# Side-chain swaps in a minibinder against a peroxiredoxin

The target is a thioredoxin-dependent peroxiredoxin from Chloroflexota.

Target sequence: MLKINSLAPDFTATLSSGEQFTLSENKGTNIILYFYPRAFTYGCTIETKSFGDAYEEIKSLNGIVVGISADEVGTLDQFATSCYSPFELASDSTGEIRKLYDVQRKFNLGTSRVTYVIDTNGVIQNVIHNEVLMNIHVTASVKALRELDTGTIKA

Starting binder: QEIDDEEMAKYMQLFRRNLRFARESPRDRRRYLRRAEKTLQHLQDRRLSPRGRRQYDRLRRALAALQ

Predicted complex (target, then binder):
């Protein structure tokens, strides 16, 4: 996993809407970037819905959420819809973004469940790795955004 | 494939959330409007009751007013 206080690697991915997302073009906004193994599984569904439930607070803290998996864009569109997701999901169908963020599972077993909290300057301020407790990704990310907002973590 | 009242309410809530976010977030406006459009596309593909159809038509007009 990438280290806290390092610059988040830039990337471009296609979102579930068909729009392109380039990380560096979103400086000035805090970004919760969560990696998950596969659309339409229980854990990934819970995690996506939980981020959706917290989204007003995330937005109020100058944040957006982007979920990333190796699923194709059409699959991610259906998944976001089924989760009632107010935010976009990004396709890493080539697996290049999960390598860039050091979240490739051993033995090519896909994507680890890891969340990066990236500040307004593109710096990683928190990293959450938990394969079991889905809500921890959301609660720890929101806590990191609150700390950025109060100046406890200097952006 | 007919959507029930509870599911329809969830999509209406999602749509209204995305319209609000689009108005509040000029930088991300396009992304939120696209999410709202995806909700309408999903509802267009579903079987709606007469009440659900009237709700859908109101959502379409609300989106058009922001574009």
């Amino acid at each position: 996993m990438l280290k806290i206080n390092s610059l988040a690697p830039d990337f471009t991915a296609t979102l579930s809407s068909g729009e392109q997302f380039t990380l560096s073009e979103n400086k000035g906004t805090n970004i919760i970037l969560y990696f998950y193994p596969r659309a339409f599984t229980y854990g990934c569904t819970i995690e996506t819905k939980s981020f959706g439930d917290a989204y007003e607070e995330i937005k109020s803290l100058n944040g957006i959420v982007v979920g990333i998996s190796a699923d194709e864009v059409g699959t991610l569109d259906q998944f976001a819809t089924s989760c009632y997701s107010p935010f976009e999901l990004a396709s890493d169908s080539t697996g290049e973004i999960r390598k860039l963020y050091d979240v490739q599972r051993k033995f090519n077993l896909g994507t680890s469940r890891v969340t990066y909290v990236i500040d307004t300057n593109g710096v990683i301020q928190n990293v959450i790795h938990n394969e079991v407790l889905m809500n921890i990704h959301v609660t720890a990310s929101v806590k990191a955004l609150r700390e950025l907002d109060t100046g406890t973590i200097k952006a | 494939q007919e959507i029930d009242d509870e599911e329809m309410a969830k999509y209406m809530q999602l749509f209204r959330r995305n319209l609000r976010f689009a108005r509040e977030s000029p930088r991300d406006r396009r992304r939120y409007l696209r999410r709202a459009e995806k909700t309408l596309q999903h509802l267009q593909d579903r079987r709606l009751s007469p009440r659900g159809r009237r709700q859908y038509d109101r959502l379409r007009r609300a989106l058009a007013a922001l574009q």

Every structure and binding outcome here is computed, not measured.

## 1. Positions 20 and 34

Swapping the binder's arginine 20 to aspartate and arginine 34 to histidine makes the modelled interface deteriorate. The arginines form salt bridges with target Glu56 and Glu19, respectively. Asp20 has no steady contact, and His34 only rests against target Ser17. Lost charge pairing may be responsible, though neither swap is isolated.

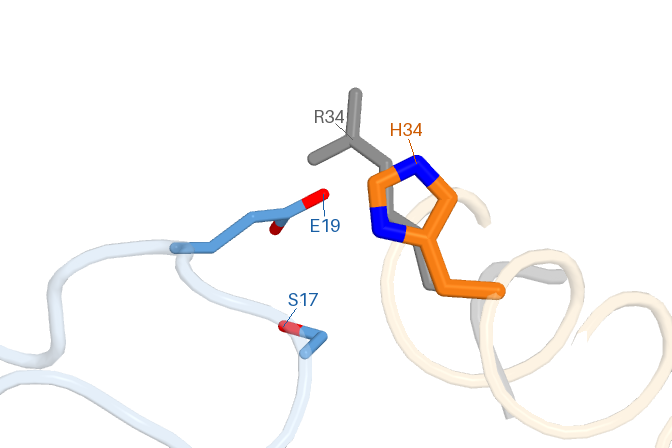
Arginine 34 to histidine near target Ser17 and Glu19, with the old side chain gray, the new one orange and target residues blue. The close-ups each come from a single predicted structure, whose polar contacts are dashed; the description keeps to bonds found in a majority of the models.

## 2. Positions 7 and 32

With glutamate 7 to proline and tyrosine 32 to aspartate, the modelled interface deteriorates. Position 7 only grazes target Tyr84 either way. Tyr32 hydrogen-bonds to target Tyr55 and lies against it and Lys59. Asp32 instead forms a salt bridge with Lys59, apparently a poor substitute for the ring.

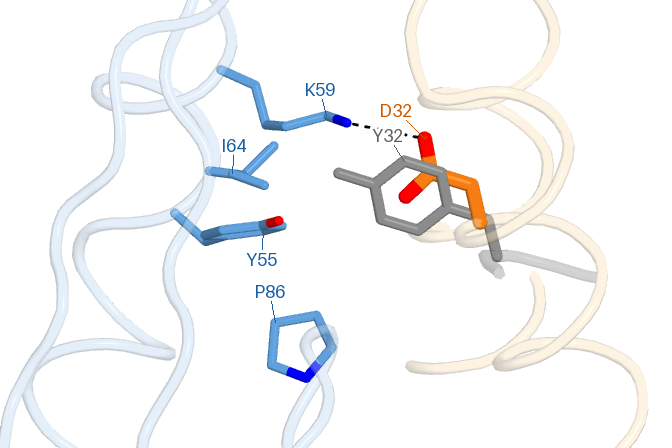
Tyrosine 32 to aspartate near target Tyr55 and Lys59.

## 3. Positions 17 and 25

Arginine 17 to asparagine and serine 25 to glutamate bring a large deterioration, leaving the modelled binding arrangement uncertain. In the running best, Arg17 hydrogen-bonds to the target's Gly52 backbone, pairs with Glu56 and leans on Pro86, while Ser25 hydrogen-bonds to target Lys59. Asparagine is probably too short to replace that arginine.

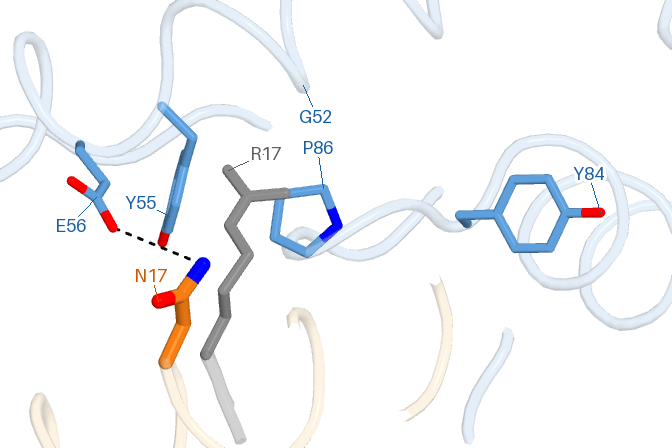
Arginine 17 to asparagine near target Gly52, Glu56 and Pro86.

## 4. Positions 21 and 32

The variant with phenylalanine 21 to tryptophan and tyrosine 32 to isoleucine has a poorer modelled interface. Trp21 keeps the phenylalanine's target neighbours: Tyr55, Glu56, Lys59 and Pro86. Ile32, however, loses Tyr55 and only brushes Lys59, and binder Arg17 loses its salt bridge. The missing tyrosine may again matter.

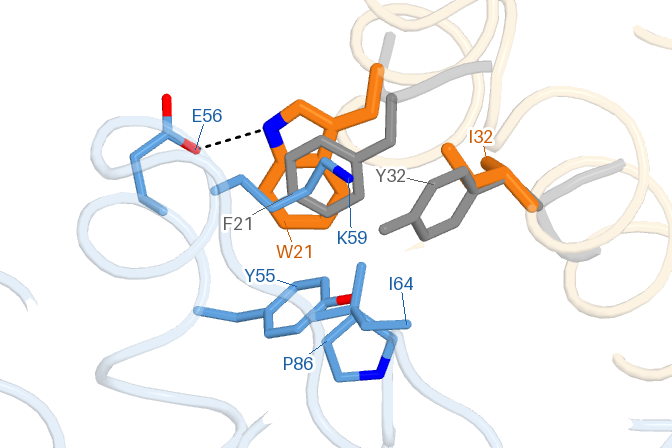
Phenylalanine 21 to tryptophan and tyrosine 32 to isoleucine near target Tyr55, Lys59 and Pro86.

## 5. Positions 31 and 34

After arginine 31 to glutamine and arginine 34 to glutamate, the modelled interface deteriorates sharply, with no reliable placement of the binder. Arg31 normally lies against the target's Phe21 and hydrogen-bonds to its Asn26. Glutamine may fall short of them, while Glu34 could repel target Glu19.

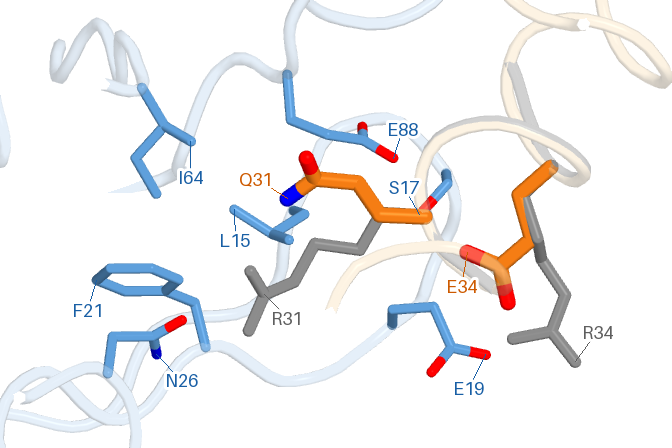
Arginine 31 to glutamine and arginine 34 to glutamate, overlaid on the earlier pose near target Glu19, Phe21 and Asn26.

## 6. Positions 2 and 38

Glutamate 2 to isoleucine with lysine 38 to arginine makes the modelled interface much worse and its geometry doubtful. Glu2 has no steady target contact, while Lys38 touches target Ser17 and forms a salt bridge with Asp77. Arginine retains the charge, so the contacts do not explain this result.

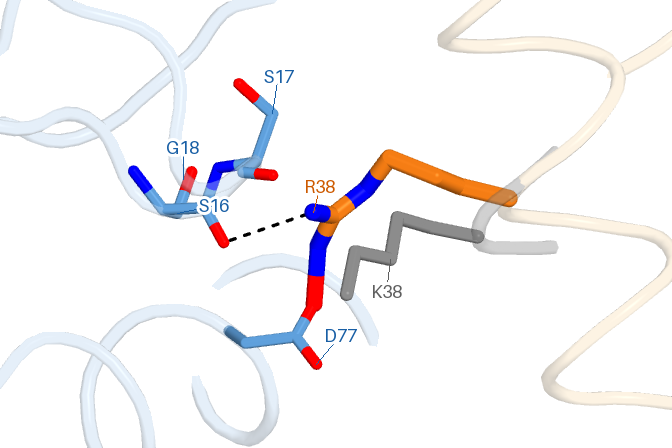
Lysine 38 to arginine near target Ser17 and Asp77.

## 7. Positions 17 and 34

Swapping arginine 17 to glutamine and arginine 34 to lysine causes a steep deterioration in the modelled interface. Gln17 hydrogen-bonds to target Glu56, but the salt bridge and the Gly52 and Pro86 contacts disappear. Lys34 still pairs with target Glu19, which makes position 17 the likelier cause.

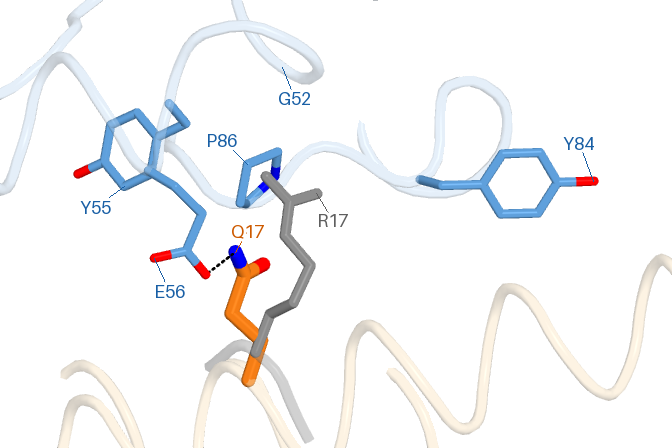
Arginine 17 to glutamine near target Gly52, Glu56 and Pro86.

## 8. Positions 11 and 42

With tyrosine 11 to arginine and histidine 42 to asparagine, the modelled interface deteriorates greatly and the binder cannot be placed with confidence. Both original rings rest on target Thr81, and Tyr11 also meets Tyr84. This patch may prefer flat rings to flexible or small polar side chains.

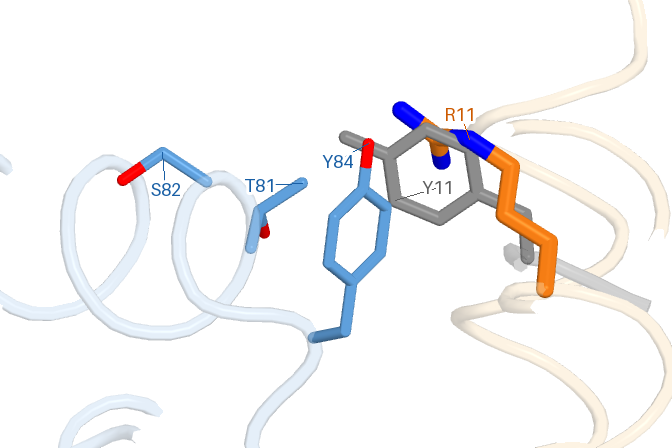
Tyrosine 11 to arginine near target Thr81 and Tyr84.

## 9. Positions 28 and 34

Aspartate 28 to glutamine and arginine 34 to alanine improve the modelled interface, and this variant becomes the running best. Asp28, in a loop, hardly reaches the target, whereas the longer, neutral Gln28 hydrogen-bonds to target Thr29 and sits against Ile64. Binder Arg27 gains hydrogen bonds to the target's Asn62 and Gly28 backbone.

Ala34 gives up the salt bridge with target Glu19, so that bridge is dispensable here. Better loop contacts may outweigh its loss, but the swaps' contributions cannot be separated.

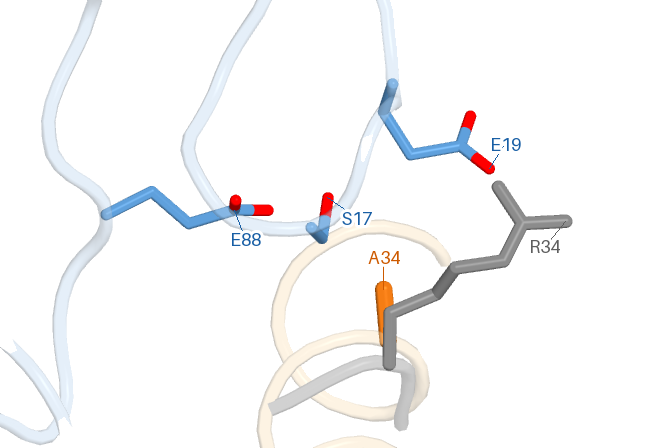
Arginine 34 to alanine near target Ser17, Glu19 and Glu88.

## 10. Positions 10 and 27

Lysine 10 to glutamine plus arginine 27 to glutamine yields a far poorer modelled interface, with an uncertain pose. Lys10 lies along target Tyr84, and Arg27 hydrogen-bonds to target Gly28, Thr29 and Asn62. Glutamine may lack the reach for either role.

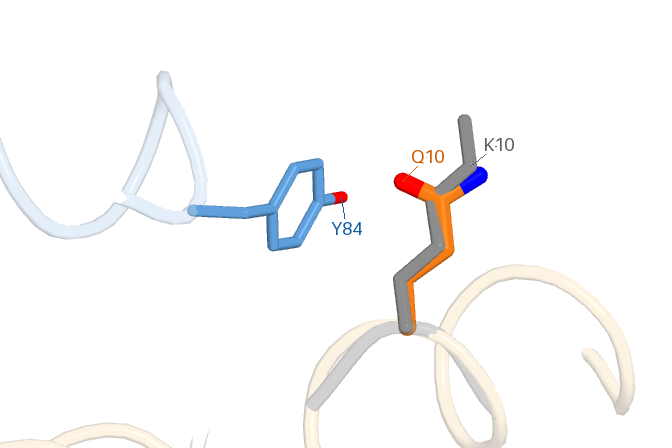
Lysine 10 to glutamine, overlaid on the earlier pose beside target Tyr84.

## 11. Positions 18 and 38

Swapping asparagine 18 to isoleucine and lysine 38 to arginine improves the modelled interface, and both swaps join the running best. Ile18 trades a hydrogen bond to the target's Pro86 backbone for nonpolar contact with that residue. Arg38 keeps the salt bridge to target Asp77, and binder Arg35 gains contact with target Ala80.

Arg38 also appears in variant 6, with the opposite outcome, so its surroundings seem to matter. Isoleucine's fit against proline is a plausible, unproven source of the gain.

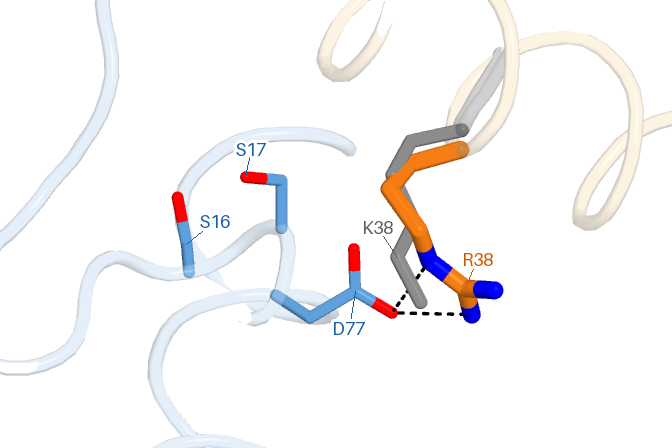
Lysine 38 to arginine near target Ser17 and Asp77.

## 12. Positions 17 and 30

The swaps arginine 17 to methionine and arginine 30 to glutamine make the modelled interface deteriorate. Met17 touches target Glu56 and Pro86 but offers neither the salt bridge nor the hydrogen bond to Gly52. Gln30 loses the arginine's salt bridge with target Glu19. Both sites appear to favor positive charge.

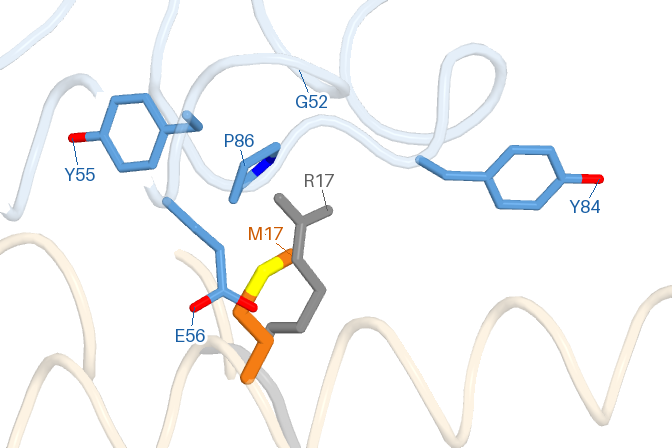
Arginine 17 to methionine near target Gly52, Glu56 and Pro86.

## 13. Positions 4 and 49

Aspartate 4 to proline and serine 49 to threonine leave the modelled interface essentially unchanged, and the running best stands. Neither loop position steadily touches the target before or after, which probably explains the tolerance.

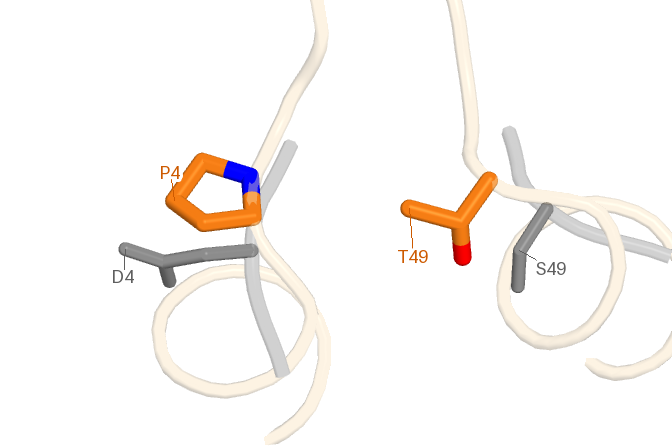
Aspartate 4 to proline and serine 49 to threonine, with no target residue close enough to draw.

## 14. Positions 30 and 42

With arginine 30 to asparagine and histidine 42 to leucine, the modelled interface deteriorates. Asn30 loses target Glu19. In the running best, His42 hydrogen-bonds to target Asp77 and Thr81 and also touches Gln78, whereas Leu42 only rests on Thr81. Either loss of polar contact could account for the decline.

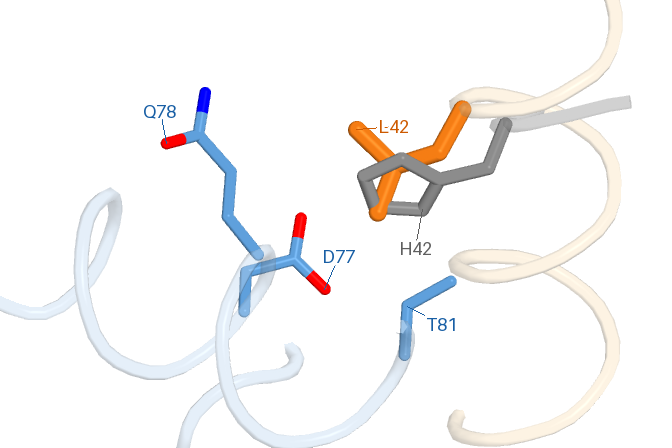
Histidine 42 to leucine near target Asp77, Gln78 and Thr81.

## 15. Positions 51 and 56

Arginine 51 to glutamate and tyrosine 56 to arginine make little difference to the modelled interface and are not carried forward. Both sit in the binder's third helix, without steady target contact before or after, so even these charge changes seem tolerated.

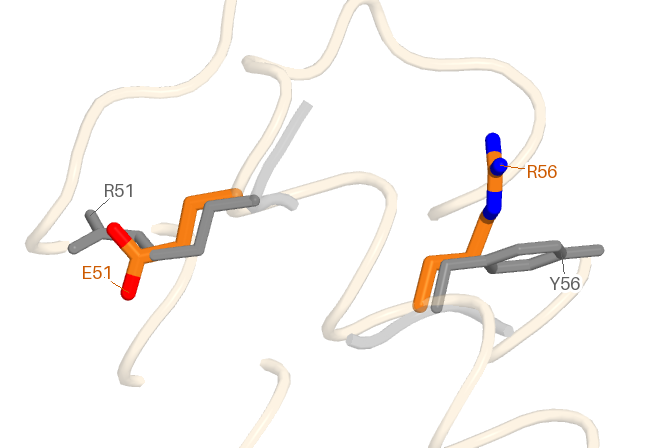
Arginine 51 to glutamate and tyrosine 56 to arginine, with no target residue within drawing range.

## 16. Positions 10 and 38

Lysine 10 to leucine and arginine 38 to tyrosine produce a severe deterioration, and the modelled pose becomes unreliable. Tyrosine cannot supply the salt bridge to target Asp77, and leucine may fit target Tyr84 less well than lysine's long chain.

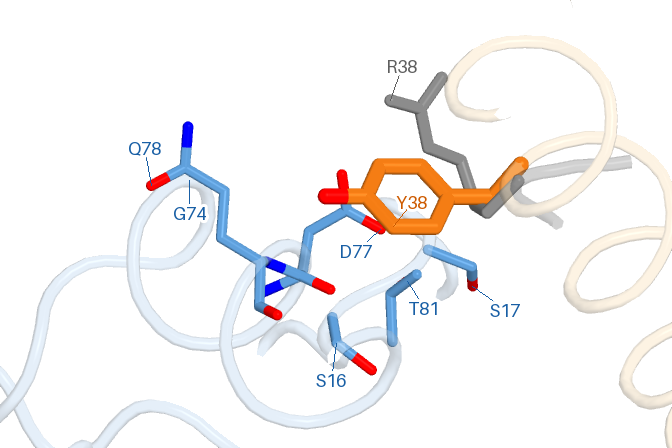
Arginine 38 to tyrosine, overlaid on the earlier pose near target Ser17, Asp77 and Thr81.

## 17. Positions 14 and 35

After leucine 14 to methionine and arginine 35 to asparagine, the modelled interface deteriorates. Met14 keeps target Tyr84 but exchanges Pro86 for Ser85. Arg35 hydrogen-bonds to the target backbone at Ala80 and Ser85, while Asn35 bonds at Pro86 instead. Arginine's longer reach may anchor the second helix better.

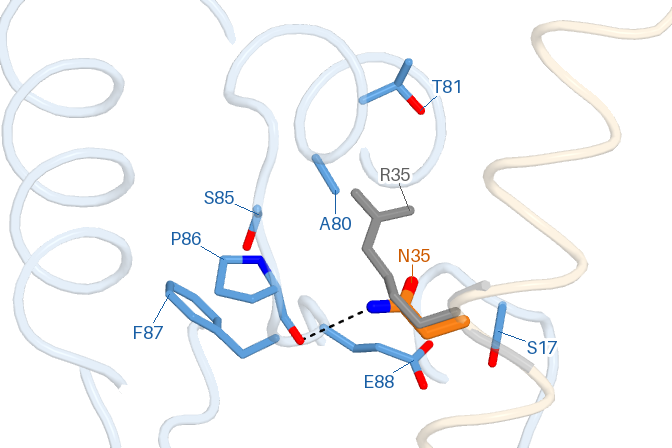
Arginine 35 to asparagine near target Ala80, Ser85, Pro86 and Glu88.

## The resulting design

The overall best is variant 11, carrying Ile18, Gln28, Ala34 and Arg38. Its modelled interface is confidently placed and far better than the starting one.

Final binder: QEIDDEEMAKYMQLFRRILRFARESPRQRRRYLARAERTLQHLQDRRLSPRGRRQYDRLRRALAALQ

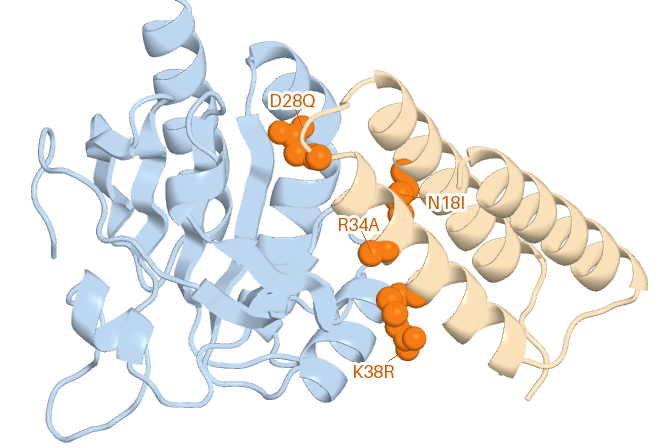
The final complex, with the target pale blue, the binder pale orange and side chains that differ from the start as orange spheres.

## What this target wants

Because swaps come in pairs, individual preferences remain inferences. The predictions favor positive binder residues opposite target acids: Arg17 and Arg20 at Glu56, Arg30 at Glu19, and arginine or lysine 38 at Asp77. Position 34 can be as small as alanine.

They also favor covering target Tyr84 and Pro86 with binder Lys10, Tyr11, Leu14, Ile18 and Phe21. Hydrogen-bonding rings suit binder position 32 (tyrosine, against target Tyr55) and 42 (histidine, against target Asp77 and Thr81). Long polar side chains, the binder's Arg27, Gln28, Arg31 and Arg35, reach the target's loops and nearby surface.

The predictions argue against shortening or neutralizing the anchoring arginines, especially Arg17, removing the interface rings, or placing acids opposite target Glu19 and Glu56. Binder positions 4, 49, 51 and 56 appear tolerant but offer no predicted gain.